An aspartate in a loop of glutathione transferase from Komagataella phaffii marked the site studied here, where a nanobody was modelled against a patch of loops and helices. All structures and binding effects described came from structure prediction, not from experiment.

Target sequence: MSTPKIVTSSPKIIVHWLNQSRANYIIWFLEELGLTYEVKVYERDKNMRAPEELKKIHPLGKSPVLEVDGEILAESGYMMSYLLKNYDKDYRLTPSSIALQNKVDYYLHYSEGSFHPPEVMLVVLNVTRKKLPFGIKFLGGKILDAIADNYALPEVVTHLNYLENNLEGQEYFCGDKLSAADIILSFPLRNSLKLLRNPERERKNYPNVLAWLDRISKREGYKKAQEMDKEHPAKF

Starting nanobody: EVQLVESGGGLVQAGGSLGLSCSASGLTVDELAMGWYRQAPGKQREFVARIRGSGSTKYADTVKGRFTISRDNAKNTVYLQMNSLKPEDTAVYYCSSYLPPFPDYWGQGTLVTVSS

Co-folded model of the target and the binder:
């Protein structure tokens, strides 16, 4: 019979980070909670895949993966919920309002389940288009463009409009104080603006998102996460 | 469960004053925008005043200078002080919370009647 794991108030945290992955939000999250952590960076193999040593930590080779007192945690929403439940005793990121706690939980699921998938699809379509062999590039490109134009991009725009409207009249996604919702949404929102057909012109349709991005960028934990992201740049 | 309970409504003569209270449970009033709306008979519900978590306020033009929204965080209560009342201020007054994308929460309302 195994002994239940005891969660401590001062855990040993290791962030297992695959380079070229967007793990800066978990660094930002740990900084906002005031938790001590170390970062272990893994280099991608020549096929741009996770190395075997990372797959020994988690068989899917995904990033980031947290090690908390030896326990391996994966999935962004779960990792953040776990840390809030066990290590946000001072309510740094947990609102006291039950309704706002439910709204944070909504966004933890929404970001991974609803917003990220069409964004990833659009990225895949764009990368595939660039890699088409010359002999099929014209017809294949038209097929990929049709999928992007008629499905993936409209879905991304729908979510951008939804999030833009949700920020109306409040400073953060869950009211007037920072929460985990802002942190988990930060990467997909920044990335989605870059995926627009004419990013410099079209991003102006989202003034609330732009104001929110400016607001969060001034936080010290965000700045530190961005510094660590720059220290481990993409390699191919 | 979120509940917003208004109190302090009643009958008052024109030129008089009345203070409304909104007691909140399930919400902490300094974490989000809280507001007052009103609905006169036969009219649509209209904005009166709002207070944000930061403490900043906004008022409808029709009440500026006469009404003051405030809150007491220790009592988890939002207030609307109404001065220089006019018969046109007669309405049911509602306390609300702003929670997009979720539906807003509303109290049951408190009737204010201003007689000439």

Residues were numbered sequentially along each chain, not by an antibody scheme. The aspartate, target Asp176, initially met binder Glu31 in CDR1 and Arg52 and Gly53 in CDR2. CDR1 also followed the target from Pro95 to Leu100, while CDR3 lay against the helices bearing Lys103, Tyr106 and Asn166. This design served as the first lead.

## Trial 1: L27M

According to the prediction, the L27M variant bound far worse than the current lead. Binder Leu27 in CDR1 had only grazed target Ser97 and Ala99, yet methionine left no reliable binding pose. Such slight contacts did not explain the loss, although leucine may have supported the loop's shape.

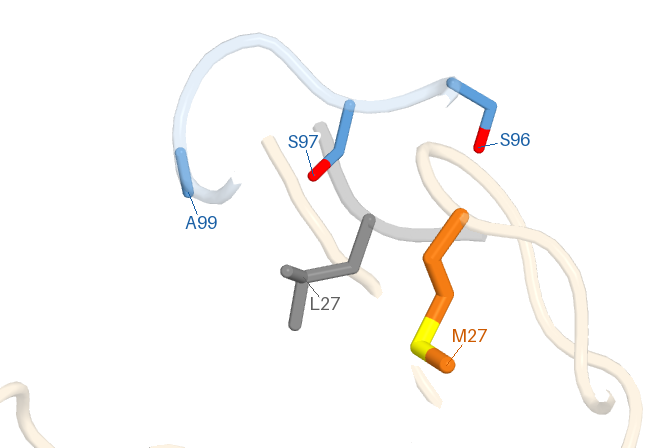
L27M beside target Ser96, Ser97 and Ala99, with the old side chain gray, the new one orange and target residues blue. Dashes in these pictures mark polar contacts in a single prediction; the text goes by what most predictions agree on, which may be fewer bonds.

## Trial 2: G26S+L27Y

With G26S+L27Y, predicted binding suffered badly against the current lead. Binder Gly26 had shared a backbone hydrogen bond with target Ile98, but the variant could not be placed with confidence. Either larger side chain might have distorted CDR1.

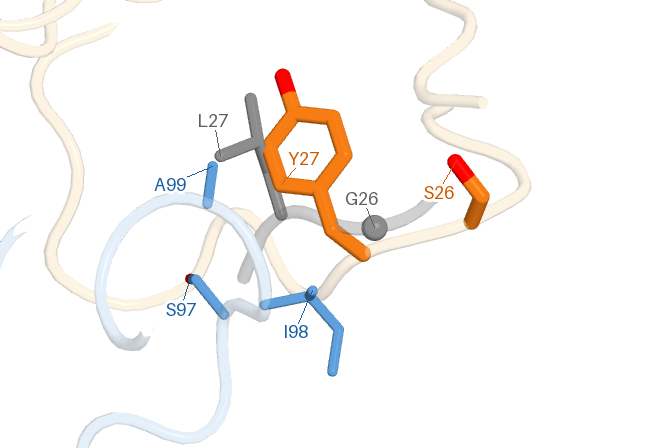
G26S+L27Y laid onto the earlier pose, near target Ser97, Ile98 and Ala99.

## Trial 3: G53L

The computed outcome for G53L, relative to the current lead, was a large loss. The backbone of binder Gly53 had hydrogen-bonded to target Asp176, and with leucine no dependable pose emerged. This close approach by CDR2 probably left little room for a side chain.

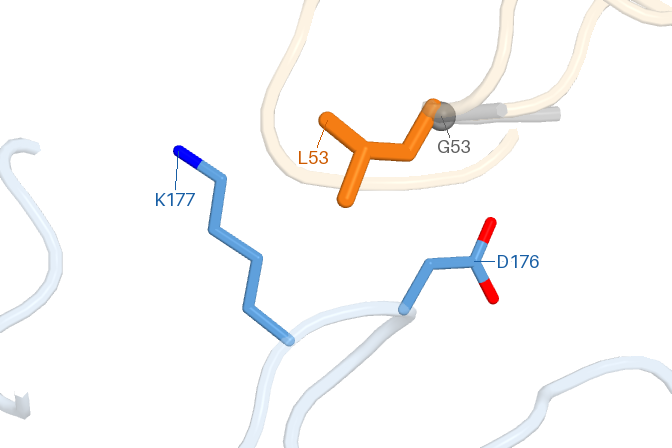
G53L beside target Asp176 and Lys177.

## Trial 4: G53Y+P101Y

Edited by G53Y+P101Y, the nanobody was expected to bind far less strongly than the current lead. Binder Pro101 in CDR3 had nestled against target Tyr106, Tyr107, Tyr162 and Asn166, a largely aromatic surface suited to its compact ring. No credible complex formed in the model, though bulk at binder position 53 could alone have caused that.

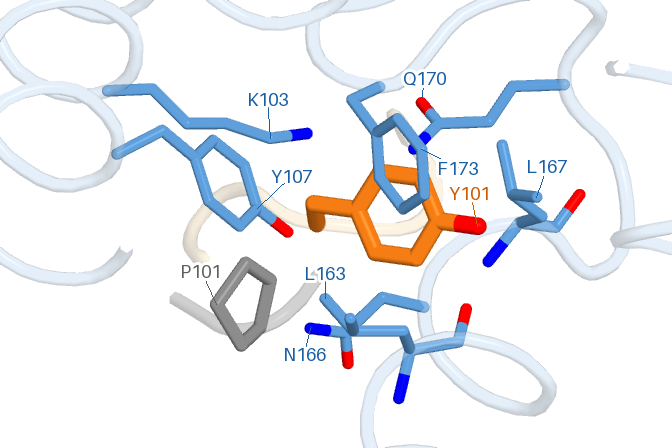
P101Y laid onto the earlier pose, among target residues including Lys103, Tyr107 and Asn166.

## Trial 5: R52N+P101R

Grafting R52N+P101R onto the current lead greatly loosened its modelled grip. Binder Arg52 had rested on target Gln170 and formed a salt bridge with Asp176, whereas the variant's placement was uncertain. Losing that charge pair, or forcing arginine into the proline's niche, could have been responsible.

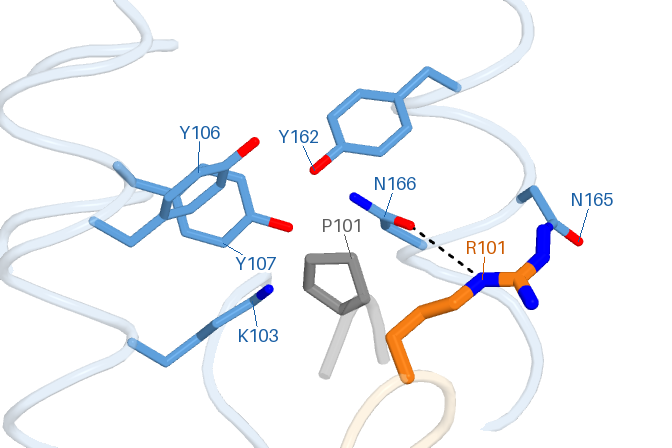
P101R among target residues including Tyr106, Tyr107, Tyr162 and Asn166.

## Trial 6: L27M+Y98F

The predicted effect of L27M+Y98F, judged against the current lead, was a steep reduction in binding. Binder Tyr98 in CDR3 had touched target Gly169 and hydrogen-bonded to the Glu168 backbone. Phenylalanine lacked the hydroxyl for that bond, but the absence of a trustworthy pose said little about it, since L27M alone had done the same.

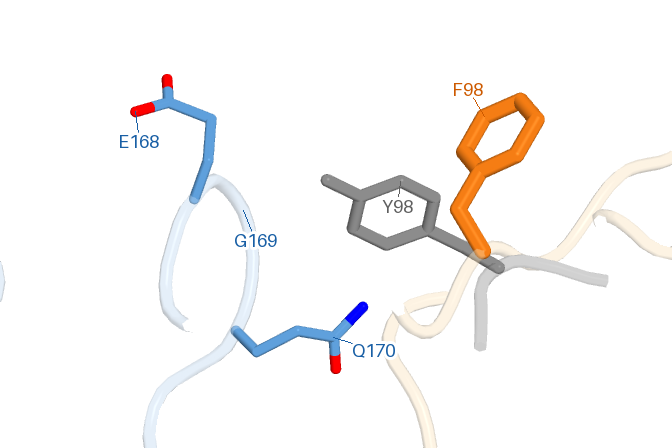
Y98F beside target Glu168, Gly169 and Gln170.

## Trial 7: Y98S

The Y98S variant was predicted to bind better than the current lead, and replaced it. Serine gave up the tyrosine's contacts and merely brushed target Gln170, while the backbone of binder Ala33 gained a hydrogen bond to target Asp176. The smaller residue may have let CDR1 settle closer.

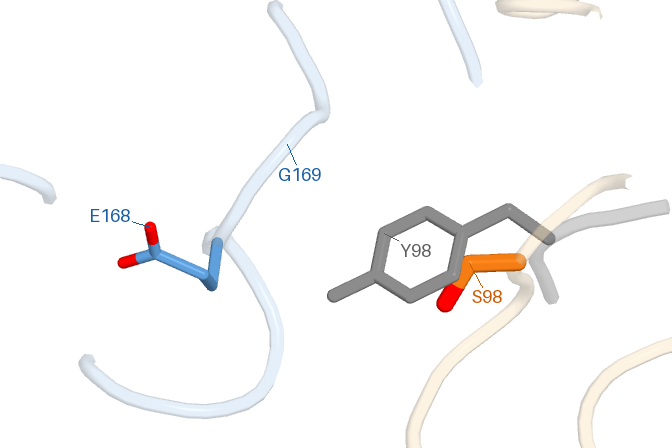
Y98S beside target Glu168 and Gly169.

## Trial 8: G53S+S98Y

With G53S+S98Y, computed binding fell far below that of the current lead. Binder Ser53 kept the backbone bond to target Asp176, and Tyr98 again met target Gly169. However, binder Ala33 lost its new bond, and binder Asp30 and Glu31 lost, respectively, a salt bridge and packing with target Lys177. Either edit could have displaced CDR1.

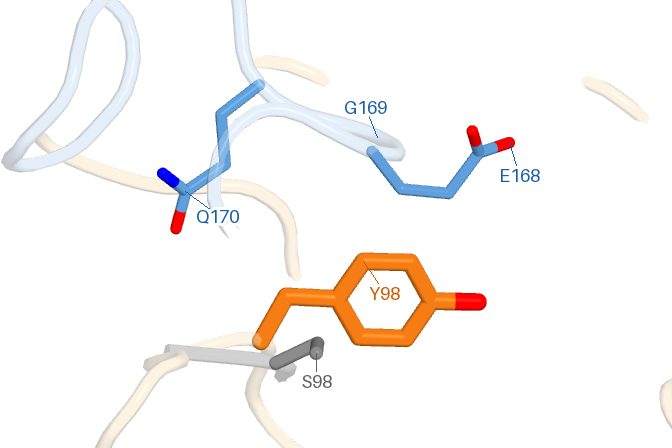
S98Y beside target Glu168, Gly169 and Gln170.

## Trial 9: E31Q

For E31Q, the modelled outcome against the current lead was a heavy loss. Binder Glu31 had hydrogen-bonded to the side chains and backbone of target Ser96 and Ser97, while lying against Pro95, Leu100 and Lys177. Glutamine, though similar in size, yielded no convincing pose, suggesting that these donors needed a charged carboxylate.

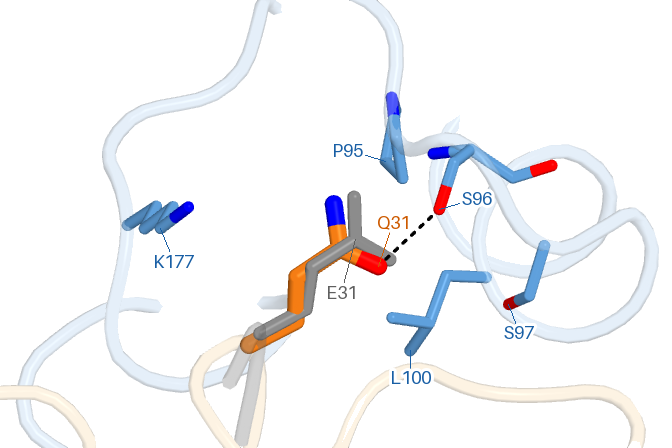
E31Q among target Pro95, Ser96, Ser97, Leu100 and Lys177.

## Trial 10: E31A+L99Y

Given E31A+L99Y, the nanobody was expected to bind much less strongly than the current lead. Alanine removed the carboxylate, tyrosine enlarged a CDR3 residue that had leaned on target Leu100, and the pose became unreliable. The preceding trial made E31A a plausible cause, leaving L99Y unresolved.

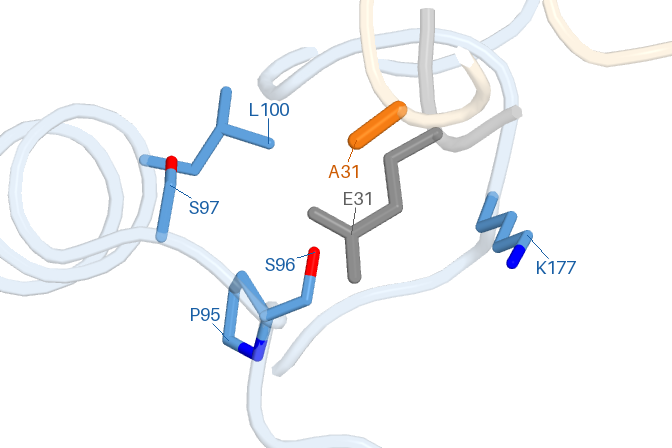
E31A among target Pro95, Ser96, Ser97, Leu100 and Lys177.

## Trial 11: L99H+P100K

Adding L99H+P100K to the current lead improved its predicted grip, and both edits were kept. Binder His99 traded target Leu100 for contact with Ala99 and Lys103, hydrogen-bonding to the latter. Binder Lys100 retained proline's backbone bond to target Lys103 and contact with Asn166, adding a backbone bond to Gln170 and packing against Glu168. Binder Phe102 lost touch with target Asn102. Polar side chains plausibly suited this polar surface, but neither edit was tested alone.

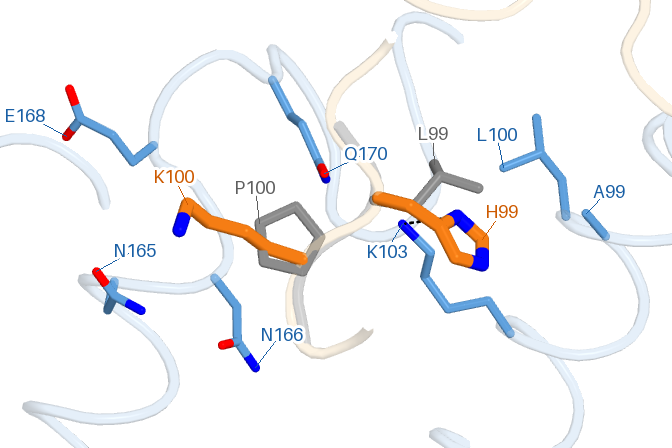
L99H+P100K among target residues including Ala99, Lys103, Asn166, Glu168 and Gln170.

## Trial 12: D30H

The computed effect of D30H was roughly neutral, and the current lead kept Asp30. Histidine reduced this CDR1 residue's salt bridge with target Lys177 to a glancing contact. The bridge apparently contributed little, as is common for charge pairs exposed to water.

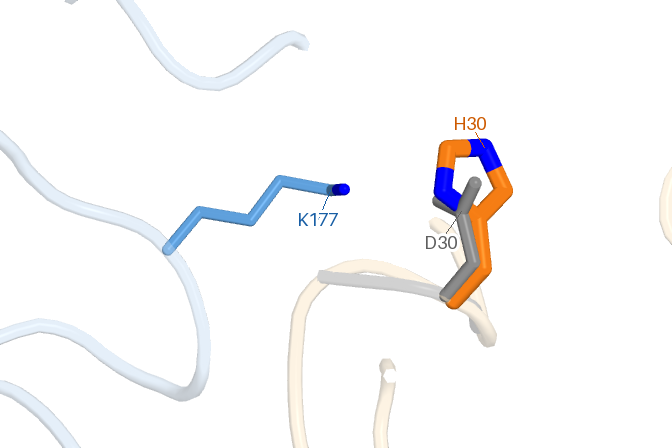
D30H beside target Lys177.

## Trial 13: G26R+Y105W

According to the prediction, G26R+Y105W bound better than the current lead, and both edits were carried forward. Binder Gly26 by then only skimmed target Ser97, Ile98 and Ala99, and arginine remained similarly peripheral. In CDR3, Trp105 covered target Ala99 as tyrosine had. Binder Lys100 gained contact with target Asn165, while binder His99 left target Ala99. The broader ring may have packed better, but the contacts did not establish which edit helped.

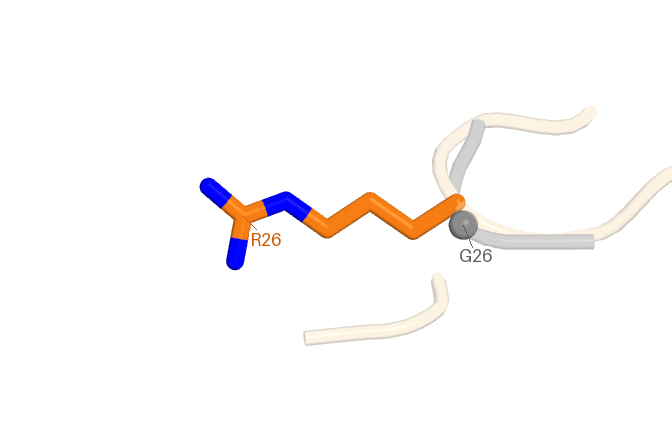
G26R, with no target residue near enough to be drawn.

## Trial 14: A33H

With A33H, predicted binding suffered severely against the current lead, so alanine stayed. Histidine preserved this CDR1 position's backbone bond to target Asp176 and added packing and a hydrogen bond at target Gly169. These contacts did not account for the loss; crowding was one possibility.

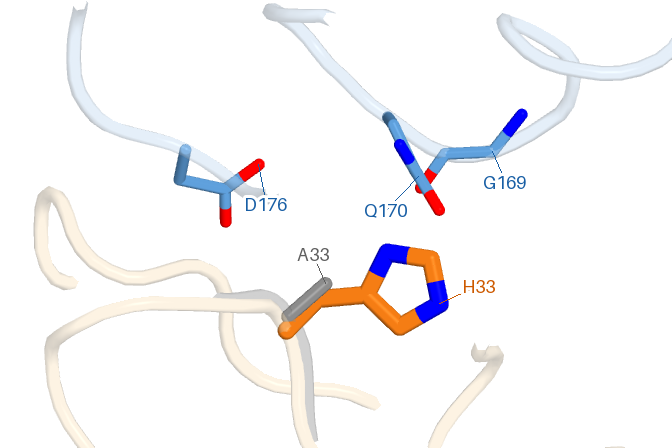
A33H beside target Gly169, Gln170 and Asp176.

## The final design

The best design, from trial 13, combined G26R+Y98S+L99H+P100K+Y105W. Its interface was confidently modelled, and it was predicted to bind far better than the start.

Final sequence: EVQLVESGGGLVQAGGSLGLSCSASRLTVDELAMGWYRQAPGKQREFVARIRGSGSTKYADTVKGRFTISRDNAKNTVYLQMNSLKPEDTAVYYCSSSHKPFPDWWGQGTLVTVSS

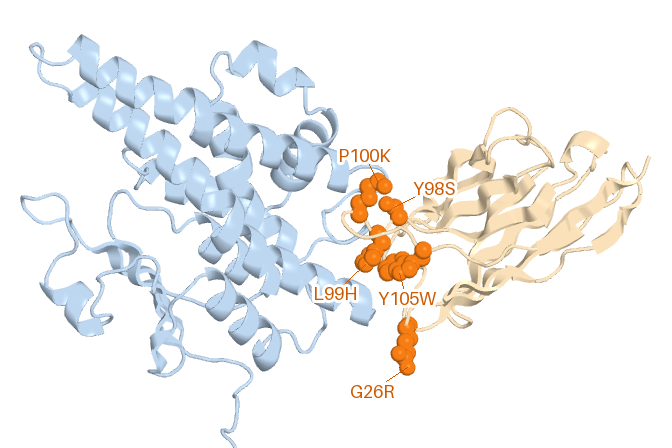
The final complex, with the target pale blue, the binder pale orange and side chains differing from the start as orange spheres.

The predictions favored a binder with a carboxylate at position 31 facing target Ser96 and Ser97, and small residues, Ala33 and Gly53, offering their backbones to target Asp176. Binder Arg52, never edited alone, paired with target Glu171 and Asp176. In CDR3 they favored serine over tyrosine at 98 and the polar pair His99 and Lys100 around target Lys103, with binder Pro101 and Phe102 retained against target Tyr106. Binder Arg26 and Trp105 were favored jointly, while the charge at 30 appeared dispensable. The predictions argued against enlarging binder residues 33 or 53, neutralizing Glu31, or replacing Leu27, however little it touched the target.